Swapping residues in a nanobody aimed at nuclear transport factor 2

The target, nuclear transport factor 2 from Dictyostelium: MQSVDPQVVGVGKQFVEHYYGIFDSNRAGLTQIYQQQTTLTWEGKFLSGADAIVKHIVELPFQQTNRKINSIDCQQTYQPGIMITVTGTLIIDGEAKNQLKFVQVFNLASNNGSFLLINDFFRLVLD

The starting nanobody: QVQLVESGGGLVQPGGSLRLSCAASGFTLSNHYMSWVRQAPGEGFEWVSSISTSGTTEDGDSAKGRFTTSRDDAKNTLYLQMSNLQPEDTGVYYCATLILASPGVFKYSWGQGTQVTVSS

Here is the predicted structure of the unmutated complex.
């Protein structure tokens, strides 16, 4: 049976749960994930480097977030690494009425069993 | 120092049961998506089961209906309850997760494994 390598899926899902665990509890802690070479496009705004990325995220106009994950898809990339696509619903400041659909794409580069976040794309999904 | 230590393996007859444990130290299990994988002699790794931070499980084809993964976050321990074991379940069983090894660097980690042997 042809399927995605279980290690790829395991890495991708753990990364996503780790990332959102920090984002939704204390997003300043994302300094532990973003690096100098990481780029983020947040709703069309391009940001480069850990300091700029974390500053942007910390300064977002809300206090807390929760989310419901709809899907996590993982594939090994050629460079090598792991591409992760996440869809879900974001709940702002505990208000169930303020549910926002989102998509986020993470690209992790791999080297000898280690993984680093290289690219990050975040987009709200509007009807 | 991050460690995962599997235990509870052994020799059982076909149809028997075993409960494997995975003791975690150097990190807090409650923040980790955890997996059980196994390796039979001469074969690659096979995914057995996974459990999310919220306790939701996902089972591989060979484990469905026979194995139950659980976590006790207070004891920092992951469990695999195996029942109706068959010879094809023989192998070394590992627990695995992604660990933040240094700032911005993640490493997929597993322990030494615990041997499960199913034979008459």
């Amino acid at each position: 049976m042809q399927s995605v390598d279980p290690q790829v899926v395991g890495v991708g899902k753990q990364f996503v749960e780790h990332y959102y665990g920090i984002f939704d509890s204390n997003r300043a802690g994302l300094t532990q994930i973003y690096q100098q070479q990481t780029t983020l496009t947040w709703e069309g705004k391009f940001l480069s480097g850990a300091d700029a990325i974390v500053k942007h995220i910390v300064e977002l106009p809300f206090q807390q977030t929760n989310r419901k994950i709809n899907s996590i898809d993982c594939q090994q990339t050629y460079q090598p690494g792991i591409m992760i696509t996440v869809t879900g619903t974001l709940i702002i400041d505990g208000e169930a009425k303020n549910q926002l659909k989102f998509v986020q794409v993470f690209n992790l580069a791999s080297n000898n069993g280690s993984f680093l976040l290289i690219n990050d794309f975040f987009r709200l999904v509007l009807d | 120092q991050v460690q995962l230590v599997e235990s509870g393996g052994g020799l059982v007859q076909p149809g028997g049961s075993l409960r494997l444990s995975c003791a975690a130290s150097g990190f807090t299990l409650s923040n980790h998506y955890m997996s059980w994988v196994r390796q039979a002699p001469g074969e690659g790794f096979e995914w057995v089961s996974s459990i999310s931070t919220s306790g939701t499980t996902e089972d591989g084809d060979s484990a469905k209906g026979r194995f139950t993964t659980s976590r006790d976050d207070a004891k920092n321990t992951l469990y695999l309850q195996m029942s109706n074991l068959q010879p094809e379940d023989t192998g070394v069983y590992y627990c695995a997760t992604l660990i933040l090894a240094s700032p911005g660097v993640f490493k997929y980690s597993w322990g030494q494994g615990t041997q499960v042997t199913v034979s008459s």

The site spans the target's helical residues P6, Q7, V11, K13, Q14, F15, E17, H18, I22, Q32 and I33, strand residues S114, F115 and L116, and loop residues Q35 and G113. Numbering is sequential along each chain, and every swap is in the nanobody. All structures and effects on binding described here come from computation, not experiment. Each step builds on the running best, initially the starting design.

What do H32Y and Y108F do? In CDR1, H32 grazes the target's Q14, while Y108 in CDR3 rests against its Q7 and V11. The pair scores below the start. The model cannot place this variant reliably, so the cause is unclear.

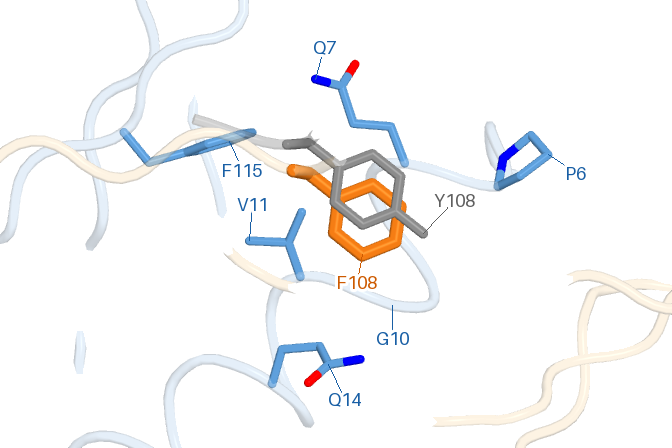
Y108F near the target's Q7 and V11, with the old side chain gray, the new one orange and target residues blue. Dashes in these pictures mark polar contacts in a single prediction; a bond that most other predictions lack is treated as absent in the text.

How do Y33H and F106W fare? Y33 in CDR1 lies against the target's K13, Q14 and E17 and hydrogen-bonds to Q14. F106 in CDR3 nestles among the target's F15, H18, I33 and F115, sharing a backbone hydrogen bond with F115. Predicted affinity decreases sharply, and the pose is uncertain. Shrinking one well-seated ring and enlarging another may spoil the fit.

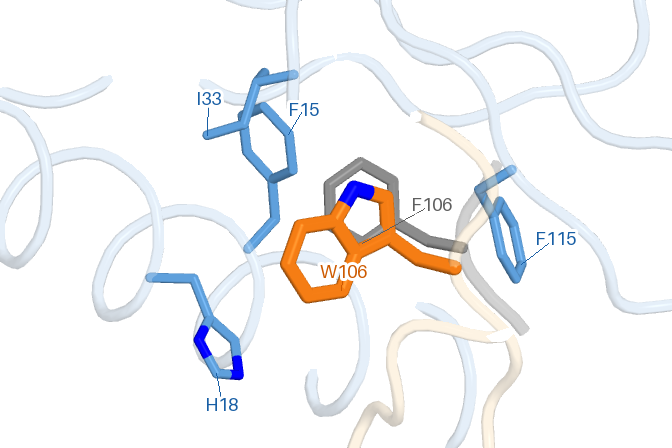
F106W with the target's F15, H18, I33 and F115.

What about P103L with Y108N? P103 in CDR3 brushes the target's Q32 and Q35, and Y108 covers its Q7 and V11. This design ranks lower. With no dependable structure, neither swap can be singled out.

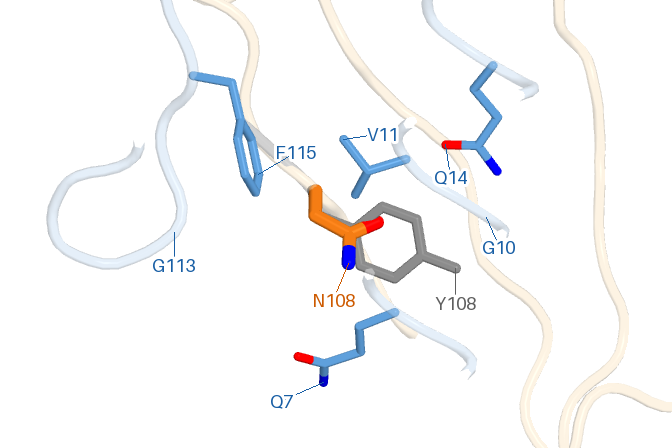
Y108N with the target's Q7, V11 and G113.

What happens with V105W and F106V? V105 in CDR3 lightly touches the target's Q35 and S114 to L116, while F106 occupies the largely hydrophobic patch around its F15. The modelled interface deteriorates and yields no firm pose. Valine probably underfills the patch, and a neighboring tryptophan may not compensate.

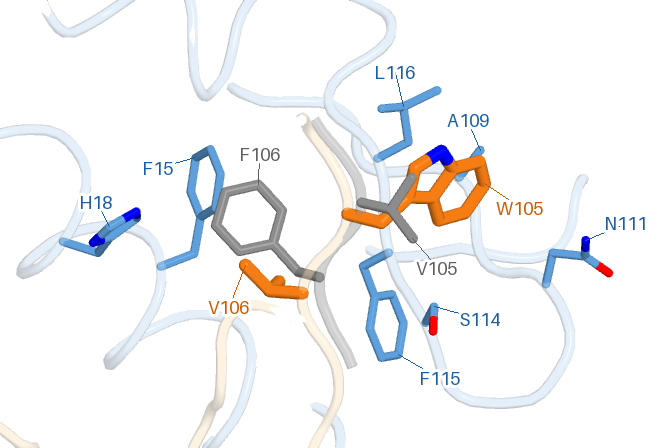
V105W and F106V with the target's F15, H18, S114, F115 and L116.

How does H32Y do alongside I99T? H32 only skims the target's Q14, and I99 in CDR3 makes no lasting contact. The variant is predicted to bind more weakly, in an unresolved orientation. The old contacts do not explain this, though H32Y now features in two setbacks.

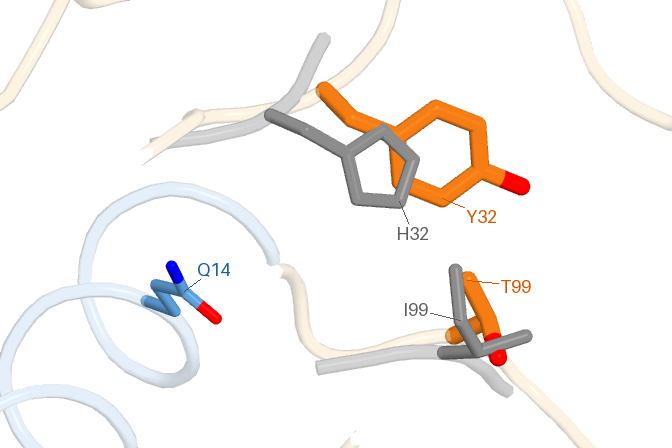
H32Y and I99T with the target's Q14.

What follows from T97P and L100I, both in CDR3? T97 grazes the target's Q14, and L100 leans on its Q32. The result scores far below the running best and cannot be placed with confidence. Proline restricts the backbone and isoleucine branches close to it, so either might distort the loop.

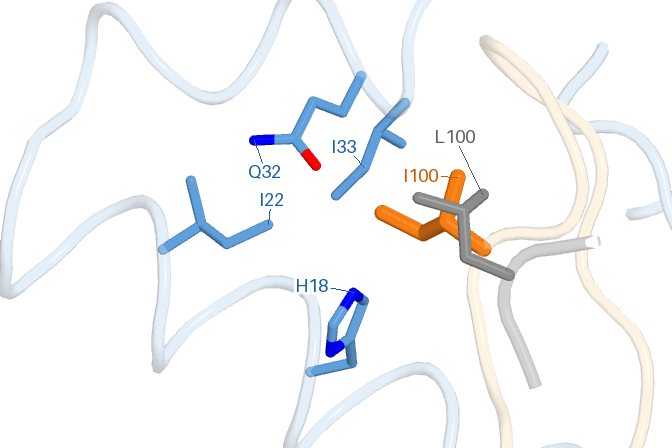
L100I with the target's H18, I22, Q32 and I33.

How does S52L combine with F106V? S52 in CDR2 just reaches the target's E17, while F106 sits against its F15, H18, I33 and F115. The design ranks much lower, without a trustworthy pose. Losing the ring is again a plausible cause, though leucine beside a charged glutamate may contribute.

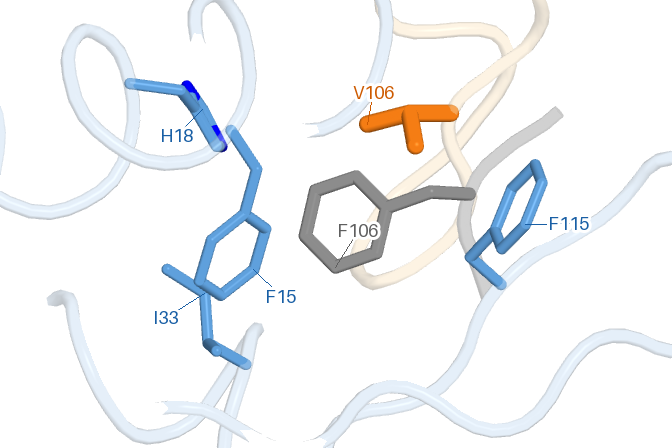
F106V with the target's F15, H18, I33 and F115.

What do T53S and Y108D bring? T53 in CDR2 hydrogen-bonds to the target's E17, and Y108 lies on its Q7 and V11. Predicted affinity increases, making this the running best. S53 keeps a hydroxyl and still bonds to E17. D108 gives up Q7, stays against V11 and gains a backbone hydrogen bond with the target's G113. That bond may help, but it needs no particular side chain, and the similar asparagine appeared in a lower-ranked pair, so the credit is uncertain.

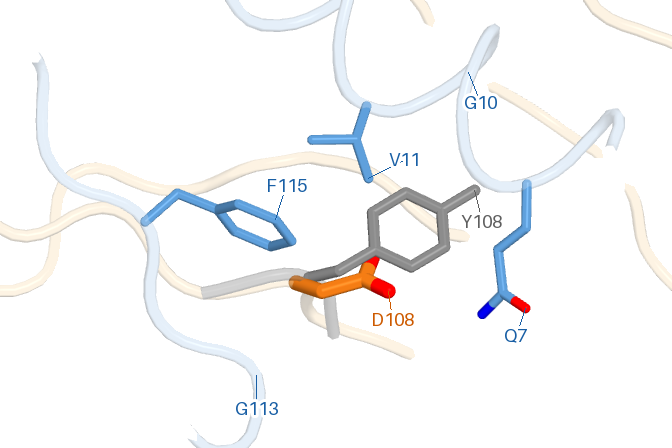
Y108D with the target's Q7, V11, G113 and F115.

Where do N31S and P103G lead? N31 in CDR1 has slight contact with the target's E17, as P103 does with its Q32 and Q35. The modelled interface improves, and both swaps carry forward. S31 makes no steady contact, while G103 forms a backbone hydrogen bond to Q35. The nanobody's F45 and V105 settle against the target's Q7 and L116, respectively, and L100 eases away from Q32. Glycine's flexibility may let CDR3 reseat, although N31S could also matter.

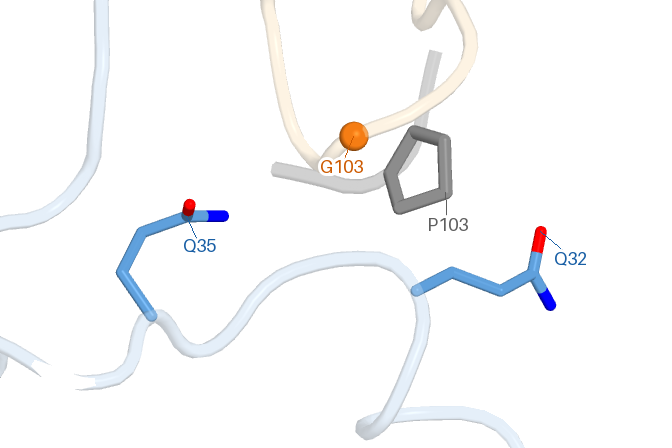
P103G with the target's Q32 and Q35.

What is the effect of Y33R with F106L? Y33 spans the target's K13, Q14 and E17, and F106 fills the patch beside its F15 and F115. The pair is predicted to bind far more weakly, and its placement is doubtful. Leucine is hydrophobic but lacks a flat ring, while arginine might be repelled by K13.

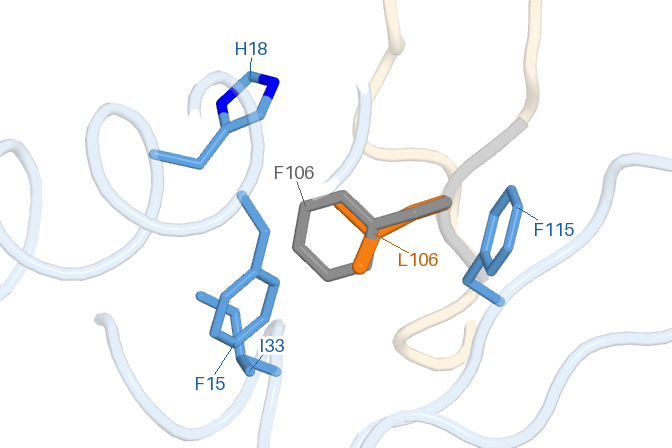
F106L with the target's F15, H18, I33 and F115.

And S53D with L100W? S53 hydrogen-bonds to the target's E17, while L100 now only brushes its H18, I22, Q32 and I33. Predicted affinity decreases steeply, with no reliable pose. Aspartate likely repels E17, and tryptophan may be too bulky.

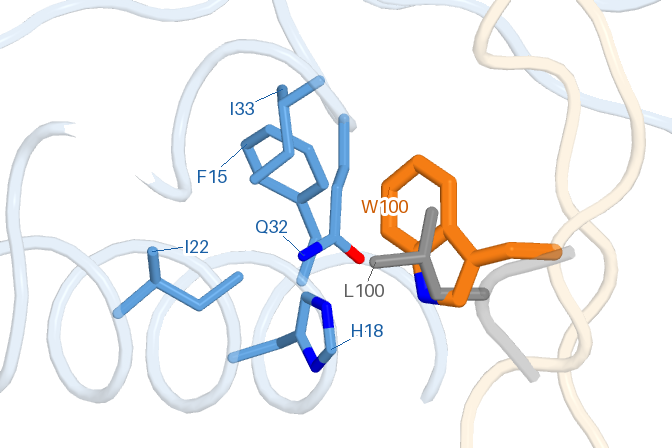
L100W with the target's F15, H18, I22, Q32 and I33.

What comes of S52R and T56S in CDR2? S52 skims the target's E17, and T56 has no regular contact. This variant scores above the running best and replaces it. R52 still only skims E17 and S56 remains free, so the contacts offer no explanation. Attraction between arginine and glutamate is possible, but no salt bridge appears.

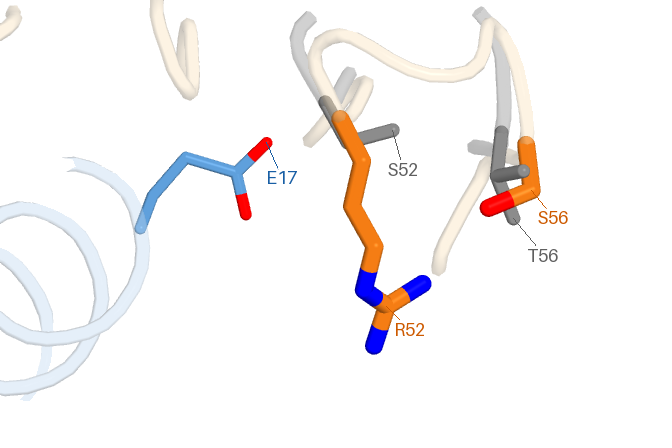
S52R and T56S with the target's E17.

How do L100V and F106Y perform? L100 lightly meets the target's H18, I22, Q32 and I33, and F106 is lodged against its F15, H18, I33 and F115. The design ranks far lower and has no settled pose. Tyrosine's hydroxyl may be unwelcome in a hydrophobic patch, or valine may support the loop poorly.

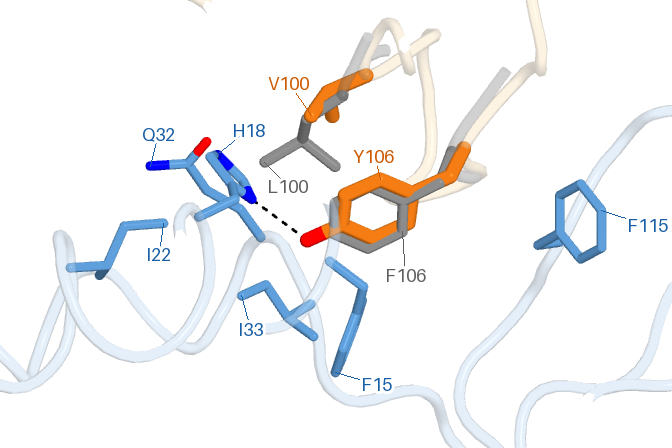
F106Y and L100V with the target's F15, H18, I22, Q32, I33 and F115.

What changes with L98T and L100F? L98 in CDR3 presses on the target's V11, Q14 and F15, with backbone hydrogen bonds to Q14 and H18, while L100 sits loosely nearby. The modelled interface deteriorates greatly. T98 keeps V11 and Q14 but loses F15 and those bonds. The nanobody's S35 and A96 also lose hydrogen bonds to Q14, and its F45 leaves Q7. F100 does lie against the target's H18, Q32 and I33, and the nanobody's Y33 and V37 gain contacts, but these apparently cannot offset the losses.

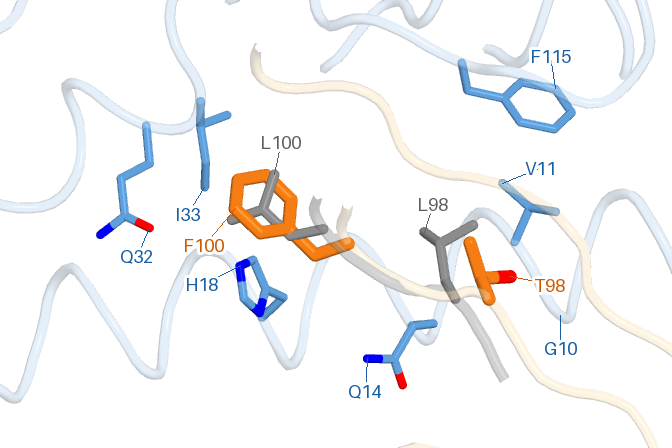
L98T and L100F with the target's V11, Q14, H18, Q32 and I33.

What about Y33I with I99V? Y33 covers the target's K13, Q14 and E17, and I99 now grazes its H18. The pair scores far below the running best. The new isoleucine touches Q14 and E17 and makes a backbone hydrogen bond to Q14, but misses K13, while V99 still grazes H18. The nanobody's S35 and A96 again lose their bonds to Q14, suggesting that tyrosine helps hold this region in place.

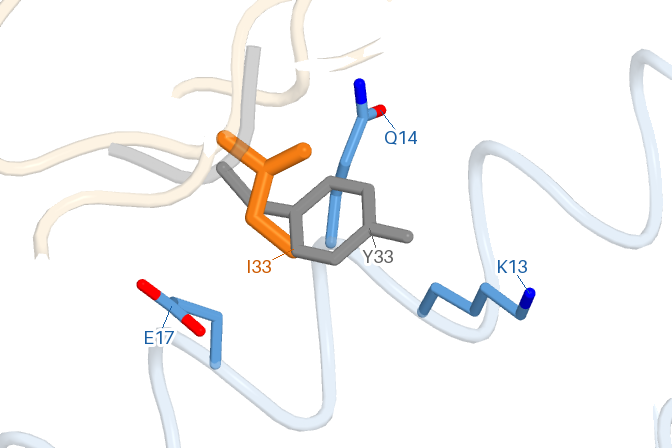
Y33I with the target's K13, Q14 and E17.

The best design overall carries N31S, S52R, T53S, T56S, P103G and Y108D. It is predicted to bind far more tightly than the start, with a confidently modelled interface.

Its sequence: QVQLVESGGGLVQPGGSLRLSCAASGFTLSSHYMSWVRQAPGEGFEWVSSIRSSGSTEDGDSAKGRFTTSRDDAKNTLYLQMSNLQPEDTGVYYCATLILASGGVFKDSWGQGTQVTVSS

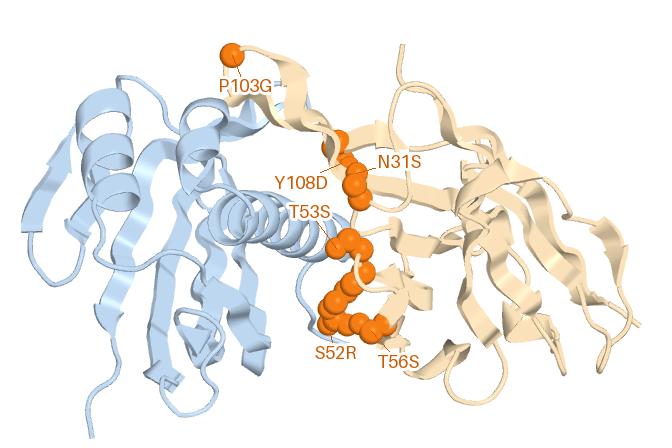
The final complex, with the target pale blue, the nanobody pale orange and side chains that differ from the start as orange spheres.

Since swaps always came in pairs, the lessons for single positions are inferences. The predictions favor a nanobody with phenylalanine at 106 for the target's F15, H18, I33 and F115, leucine at 98 against V11, Q14 and F15, and tyrosine at 33 across K13, Q14 and E17. Around that core, they favor a small hydroxyl side chain at 53 for E17, the salt bridge from the nanobody's E58 to K13, and hydrogen bonds from its S35 and A96 to Q14. Glycine at 103 and aspartate at 108 accompany useful-looking backbone bonds to the target's Q35 and G113, and arginine at 52 is at least tolerated.

The predictions argue against replacing the nanobody's F106, Y33, L98 or L100, even with similar side chains, against putting negative charge beside the target's E17, and against gaining contacts at the expense of the hydrogen bonds around its Q14.